# Nanobody design against a J domain-containing protein

A helical surface that mixes nonpolar side chains with charged and amide groups poses a double problem: a binder must cover the greasy parts without stranding the polar ones. Here that surface belonged to a J domain-containing protein from Pentapetalae, and the binder was a nanobody. All structures and binding outcomes below were computed, not measured.

Target sequence: MLELDKNYEIQDENLERKYKDWQKKLHPDLVHSKSQREREYAAEQSARVIEAYRTLTNPLSRAIYILKLEGIDVNEEETVSDPELLTEIMEIREAVEDAADSKALNEILSPVQEKLIQWSMSFANTFRNQKFDEALNCIRRMTYYDRVNKEIMKKL

Starting nanobody: QVQLVEYGGGSVQAGGYLRLSCVASGSISSIKAFGWYRQAPGKERELVASIGRGGSTGYADSVKGRFTISRDNAKNTVYLQMNSLKPEDTAVYYCAAATSFFFTADYWGQGTQVTVSS

Structure prediction before any mutation:
């Protein structure tokens, strides 16, 4: 769908532009077809573009997808033995539980997304250099931050 | 758009130090993280250090303890302090910025040469 190579470091501006260009081509106003079949096809293709875009714009999902293209399956149940990380995650979850409003939640969310970005940059680097064991370690850490990211988004 | 300009490259003897700076302009408020990358001739570009908006840092194993990334939000500048330089640190150093949650460096500087002679 989006013809992207295995390079994890795809520039987001180009990806967003491609996504918007595809949406313009598939937008109902531009496919004001007379037939129901043509409208259904356009809606189906728009849904596929949206799904692909969401996969490629989530750091963890994209990293897992790219490793699968190399024939590497990710076991998301594996953990990293890192007491400092586990303590950090536990403290974040406590703050989320204590948050009184969406302003407090967004203040917690921003650092979490920042960590996801930094670990995804490390993933892209280790993947490009074919250090797949290190790339998997990056994914293990991203998994913790992604879970908390989703927990926060649910409360917003 | 974001523009990045690197400064501070040059030649230095092994064991020396350099400080690189990267000045950002344009849509700076959209920047979520900065990275310093390097590329030696004939090698793949590698991430050396990263810093998030909130100041969280990360380093490649090859530079831990020798390099320090920092930022000055008032000057929209990111620094790389490079101590105990080795000949293998010789490379073009690039500043990069990530502006979206999509996690890849979206913008790149033109690079600055660092040469470490033995």
């Amino acid at each position: 769908m989006l013809e992207l190579d295995k390079n994890y470091e795809i520039q987001d501006e180009n990806l967003e532009r491609k996504y918007k260009d595809w949406q313009k081509k598939l937008h109902p106003d531009l496919v004001h077809s007379k037939s129901q079949r043509e409208r259904e096809y356009a809606a189906e293709q728009s849904a596929r573009v949206i799904e692909a875009y969401r996969t490629l714009t989530n750091p963890l999902s994209r990293a897992i997808y790219i490793l699968k293209l190399e024939g590497i399956d990710v076991n998301e149940e594996e953990t990293v033995s890192d007491p400092e990380l586990l303590t950090e995650i536990m403290e974040i979850r406590e703050a989320v539980e204590d948050a009184a409003d969406s302003k407090a939640l967004n203040e917690i969310l921003s650092p979490v997304q920042e960590k996801l970005i930094q670990w995804s940059m490390s993933f892209a680097n280790t993947f490009r250099n074919q250090k797949f064991d290190e790339a998997l370690n990056c994914i293990r850490r991203m998994t913790y931050y992604d879970r908390v990211n989703k927990e926060i988004m649910k409360k917003l | 758009q974001v523009q990045l300009v690197e400064y501070g490259g040059g030649s230095v003897q092994a064991g020396g130090y350099l400080r690189l700076s990267c000045v950002a302009s344009g849509s700076i408020s959209s920047i979520k993280a900065f990275g310093w990358y390097r590329q030696a001739p004939g090698k793949e570009r590698e991430l050396v250090a990263s810093i998030g908006r909130g100041g969280s840092t990360g380093y490649a194993d090859s530079v831990k303890g020798r390099f320090t990334i920092s930022r000055d939000n008032a000057k929209n500048t990111v620094y790389l302090q490079m101590n105990s330089l080795k000949p293998e640190d010789t490379a073009v150093y690039y500043c990069a910025a990530a502006t979206s949650f999509f996690f890849t460096a979206d913008y790149w500087g033109q690079g600055t040469q660092v040469t470490v002679s033995s």

Numbering is sequential along each chain, with no antibody scheme. Initially, the binder's CDR2 hydrogen-bonded to target E114, K115 and Q118, its framework covered target M121 and N125, and CDR3 reached target P59, R62 and L116. Each candidate was compared with the template, the best design up to that point.

## Candidate 1

R to L at position 53 and T to N at position 57, both in CDR2, weakened predicted binding. R53 had made a backbone hydrogen bond to target E114, while binder T57 only grazed target Q118. The candidate could not be placed reliably, so the responsible substitution remained unknown.

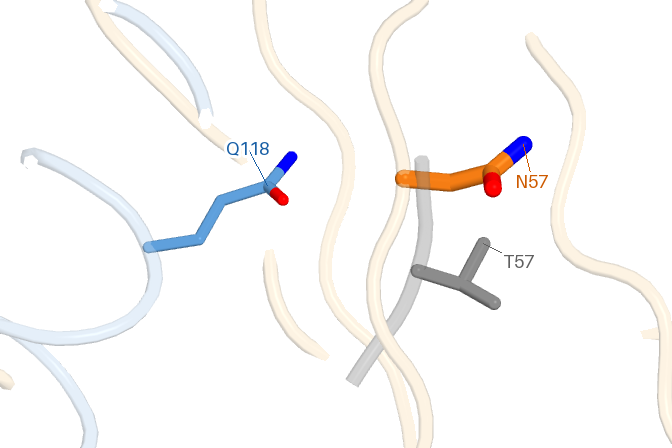
T to N at position 57 near target Q118, with the old side chain gray, the new one orange and target residues blue. Here and below, any dashes link polar atoms that lie close in one sampled model; a bond that most other predictions lack is treated as absent in the text.

## Candidate 2

With G to L at position 58 in CDR2, predicted binding was much stronger. Glycine had scarcely reached target Q118, whereas leucine packed against Q118 and W119. Filling that space apparently outweighed the loss of a hydrogen bond from binder S56 to target Q118. This became the template.

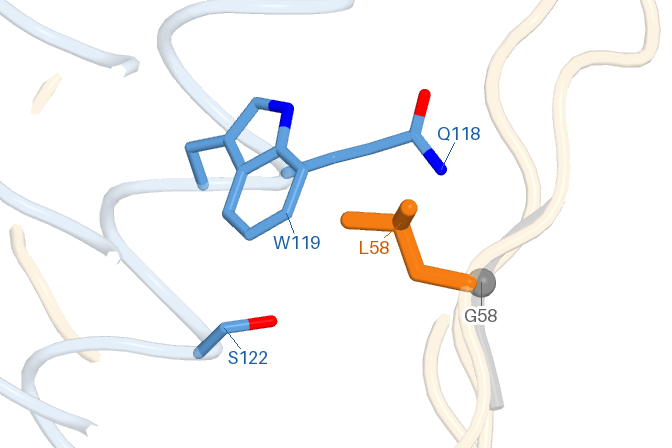
G to L at position 58, beside target Q118, W119 and S122.

## Candidate 3

S to G at position 56, with L to G at position 58, came out far behind in the prediction. Position 56 kept its backbone bond to target Q118 but lost its hydrogen bond and packing with target K115. Position 58 gave up the packing that candidate 2 had suggested was valuable, though the serine's loss may also have mattered.

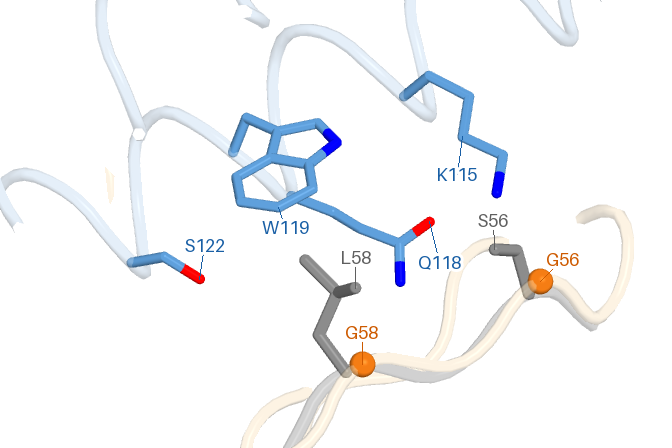
S to G at position 56 and L to G at position 58, with target K115, Q118 and W119.

## Candidate 4

G to Q at position 52 in CDR2 was predicted to be very damaging. The glycine had sat just within reach of target E114 and Q118, and glutamine gave no dependable pose. There may have been no room for a long side chain between loop and helix.

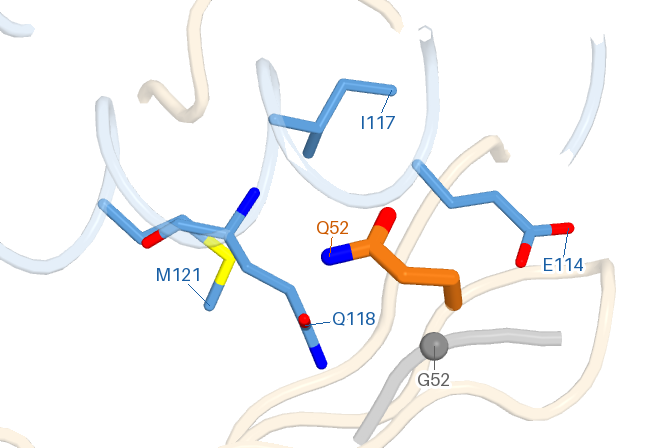
G to Q at position 52, near target E114, I117, Q118 and M121.

## Candidate 5

A to P at position 33 in CDR1 left the nanobody far less likely to bind, by the model. Alanine had lightly touched target I117, Q118 and M121. The candidate docked differently, with proline against target E91. Proline restricts the backbone and lacks an amide hydrogen, so it may have distorted the binding face.

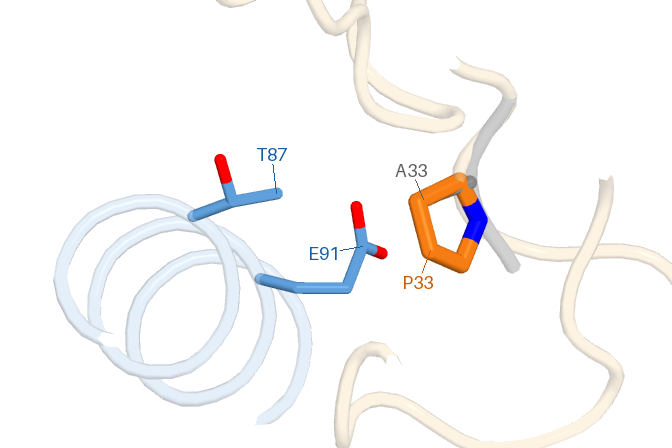
A to P at position 33, with the old binder laid onto the new pose near target T87 and E91.

## Candidate 6

L to Y at position 58, together with F to Y at position 101 in CDR3, was predicted to weaken binding greatly. Leucine had rested on target Q118 and W119, and phenylalanine on target P59, Q113, L116 and I117. No credible pose emerged. Extra bulk at 58 or a buried hydroxyl at 101 could each have been the cause.

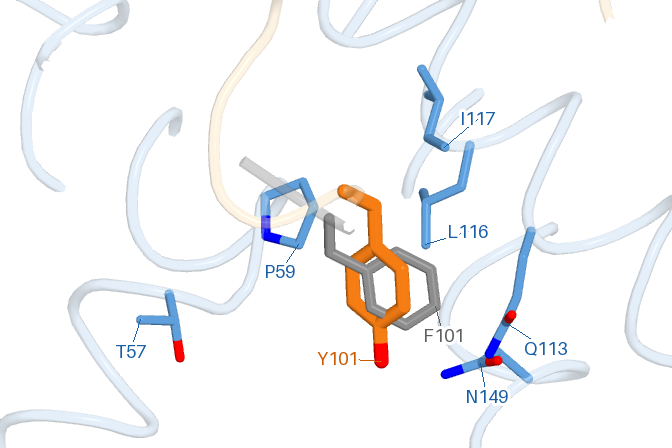
F to Y at position 101, among target P59, Q113, L116 and I117.

## Candidate 7

A to V at position 33 and G to T at position 54 in CDR2 came out ahead in the prediction. Valine packed on target I117, Q118 and M121, which alanine had only brushed. Threonine kept the backbone bond to target E114 and added packing and a side-chain hydrogen bond, as suits a hydroxyl facing a carboxylate. Binder S50 also gained a backbone bond to target Q118. The credit could not be divided, and both substitutions entered the template.

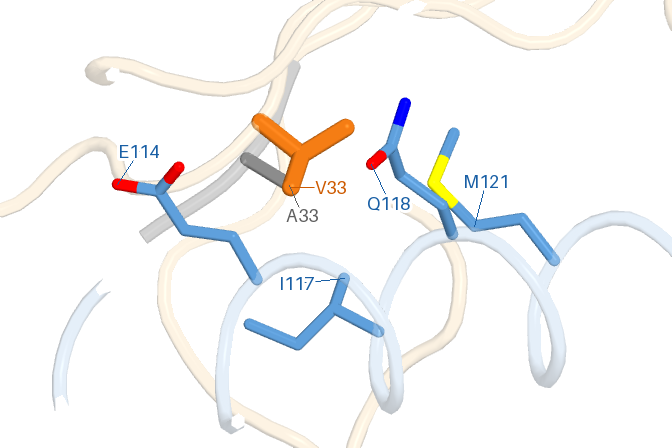
A to V at position 33, facing target I117, Q118 and M121.

## Candidate 8

S to A at position 100 and F to W at position 102, both in CDR3, were predicted to be tolerated, with no real gain. Alanine skimmed target I117 as serine had, and tryptophan lay on target D12 as phenylalanine had. The larger ring apparently added little, and the template stayed.

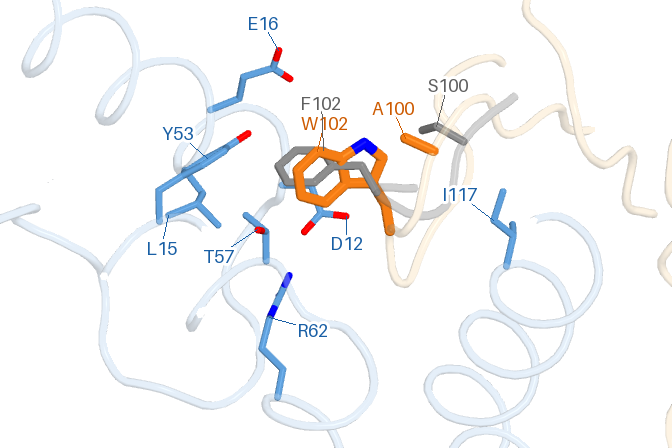
S to A at position 100 and F to W at position 102, with target D12, R62 and I117.

## Candidate 9

Predicted binding was about the same with T to D at position 104 in CDR3. Threonine had hardly contacted target D5. Aspartate formed a salt bridge with target R128 but also lay against the negatively charged target E9, so attraction and repulsion may have cancelled. It was not kept.

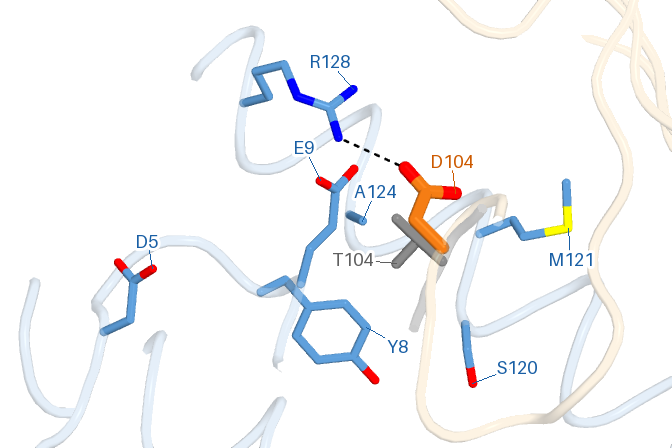
T to D at position 104, near target D5, E9 and R128.

## Candidate 10

Combining G to Q at position 52 with L to F at position 58 made predicted binding much weaker. The model could not settle on a pose, leaving nothing to compare with leucine's packing on target Q118 and W119. Glutamine alone had done the same in candidate 4, so this said little about phenylalanine.

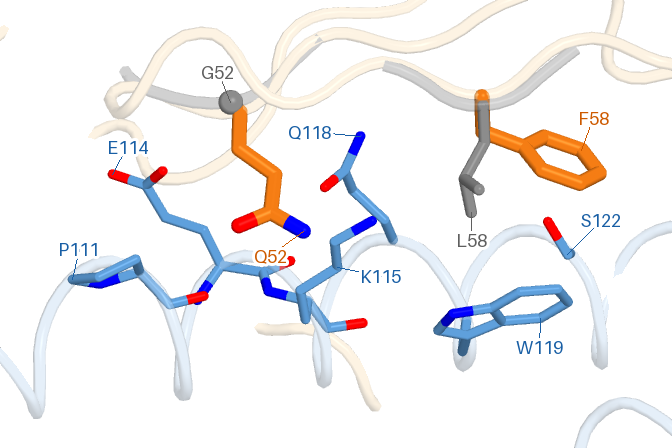
L to F at position 58 and G to Q at position 52, laid onto the earlier pose near target E114, Q118 and W119.

## Candidate 11

S to T at position 56, with F to G at position 101, was predicted to be advantageous. Threonine kept serine's bonds to target Q118 and packing on K115, traded a hydrogen bond with K115 for one with E114, and reached P111. Binder T57 gained a backbone bond to target K115.

Glycine gave up the packing at 101, but binder F102 took over target P59 and L116, perhaps because a more flexible loop let it move in. Neither substitution was tested alone, and both were carried into the new template.

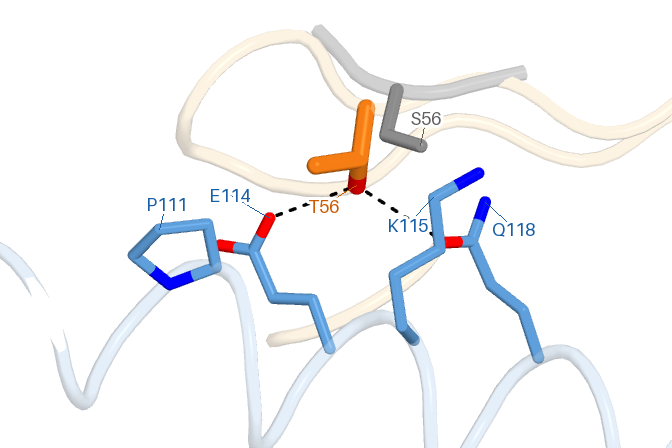
S to T at position 56, beside target P111, E114, K115 and Q118.

## Candidate 12

T to Y at position 57 came out level in the prediction and was not adopted. Both residues bonded to target K115 through the backbone, which probably explains why the side chain mattered little.

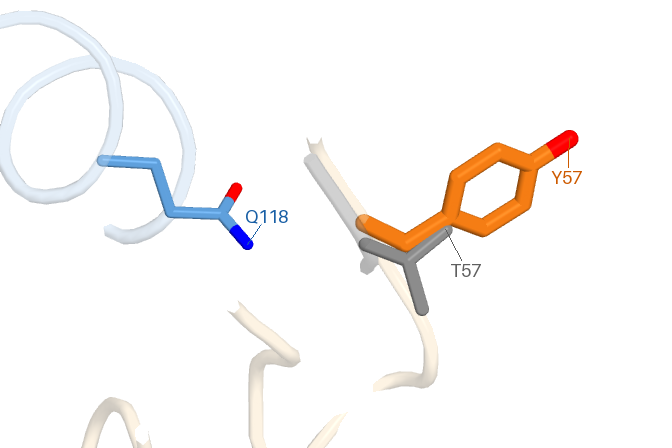
T to Y at position 57, near target Q118.

## Candidate 13

V to A at position 33 and R to Y at position 53 were together predicted to weaken binding. Alanine loosened the packing on target I117, Q118 and M121, and tyrosine lost arginine's backbone bond to target E114. Binder T56 also lost its packing on target P111 and its side-chain bonds to E114 and Q118. Either substitution might have unsettled CDR2.

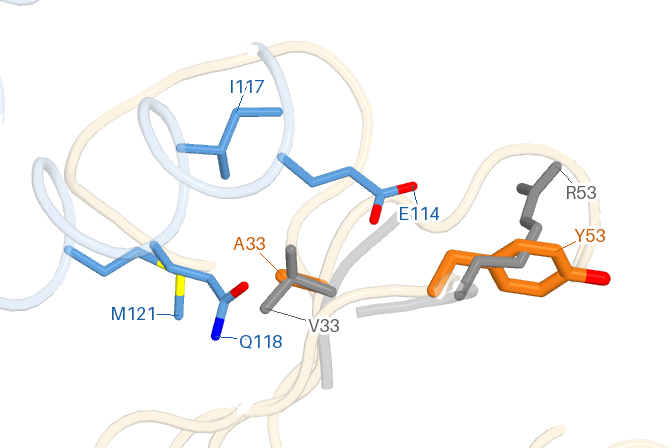
V to A at position 33 and R to Y at position 53, with target E114, I117, Q118 and M121.

## Candidate 14

By the model, G to R at position 52 made binding far less likely. Although the glycine had bordered target E114, a possible partner for arginine, no trustworthy pose was found. As with glutamine, lack of space or a need for glycine's backbone freedom seemed plausible.

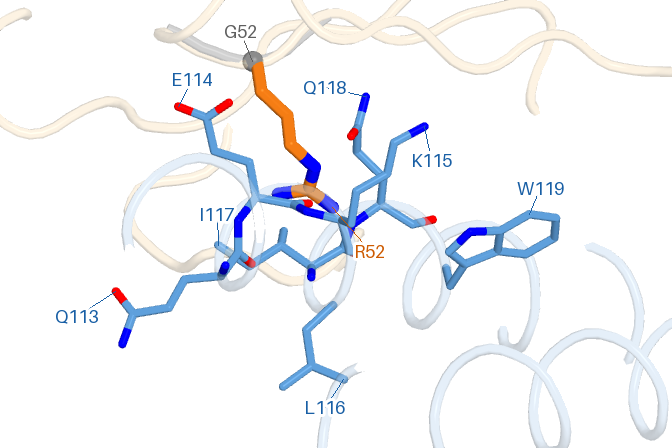
G to R at position 52, laid onto the earlier pose near target E114, I117 and Q118.

## Candidate 15

T to I at position 56 and F to Y at position 102 fell far behind in the prediction. Tyrosine kept phenylalanine's contacts with target P59, L116, I117 and S120. Isoleucine, lacking a hydroxyl, retained only the backbone bond to target Q118. Binder T54 lost its side-chain hold on target E114, although binder R53 gained a salt bridge there. The contacts pointed toward position 56, without clearing the tyrosine.

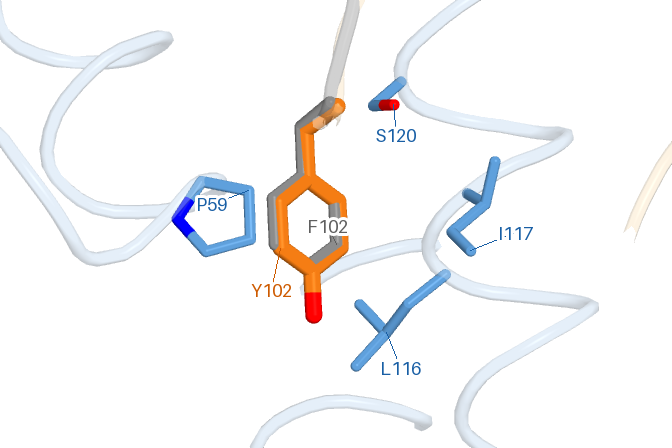
F to Y at position 102, against target P59, L116, I117 and S120.

## Candidate 16

L to N at position 58 was predicted to be tolerated, with binding essentially unchanged. Asparagine packed on target Q118 and W119 just as leucine had, suggesting that filling the space mattered more than being nonpolar. The template kept leucine.

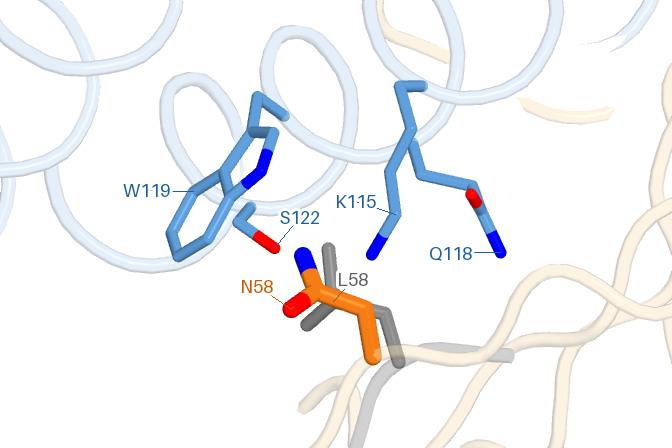
L to N at position 58, beside target K115, Q118 and W119.

## Candidate 17

Predicted binding was weaker with T to R at position 56. Arginine placed a positive charge beside target K115 and lost threonine's side-chain bonds to target E114 and Q118. Binder T54 and T57 lost hydrogen bonds too. Repulsion and bulk probably both disturbed the loop.

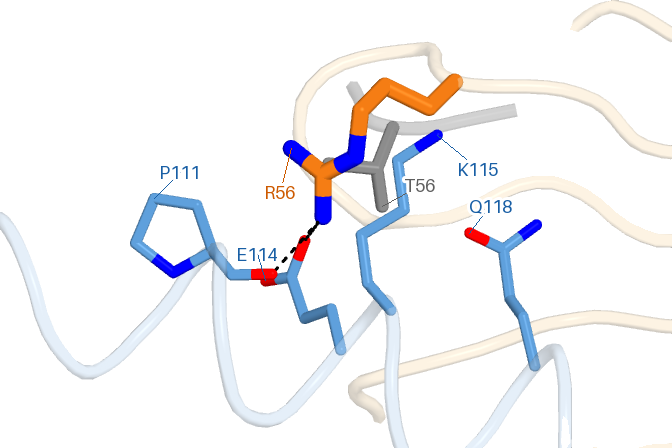
T to R at position 56, near target P111, E114, K115 and Q118.

## What the predictions favored

The best design was candidate 11, which came out far ahead of the start in predicted binding and had a confidently modelled interface. It carried V33, T54, T56, L58 and G101.

Final nanobody: QVQLVEYGGGSVQAGGYLRLSCVASGSISSIKVFGWYRQAPGKERELVASIGRTGTTLYADSVKGRFTISRDNAKNTVYLQMNSLKPEDTAVYYCAAATSGFFTADYWGQGTQVTVSS

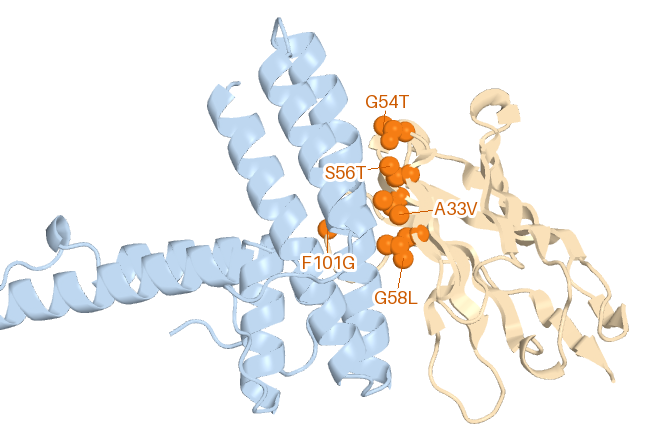
The final complex, with the target pale blue, the binder pale orange and side chains that differ from the start as orange spheres.

Along target E114, K115 and Q118, the predictions favored backbone bonds from CDR2 and small hydroxyl side chains at binder positions 50, 54 and 56. Position 58 did best with a medium-sized side chain, leucine or asparagine, against target Q118 and W119.

Nonpolar packing completed the modelled interface. Binder V33 covered target I117 and M121, and framework Y37 and L47 also met M121. Binder F102 lay on target P59 and L116, while F103 spanned target R62, A63, F123 and A124. The ring at 101 was dispensable, at least alongside T56.

The predictions argued against replacing glycine at binder position 52 with a long side chain, and against proline at 33, glycine at 58 or arginine at 56. Isoleucine at 56, aromatics at 58 and replacements for R53 fared poorly only alongside other substitutions, so they warranted caution on weaker evidence.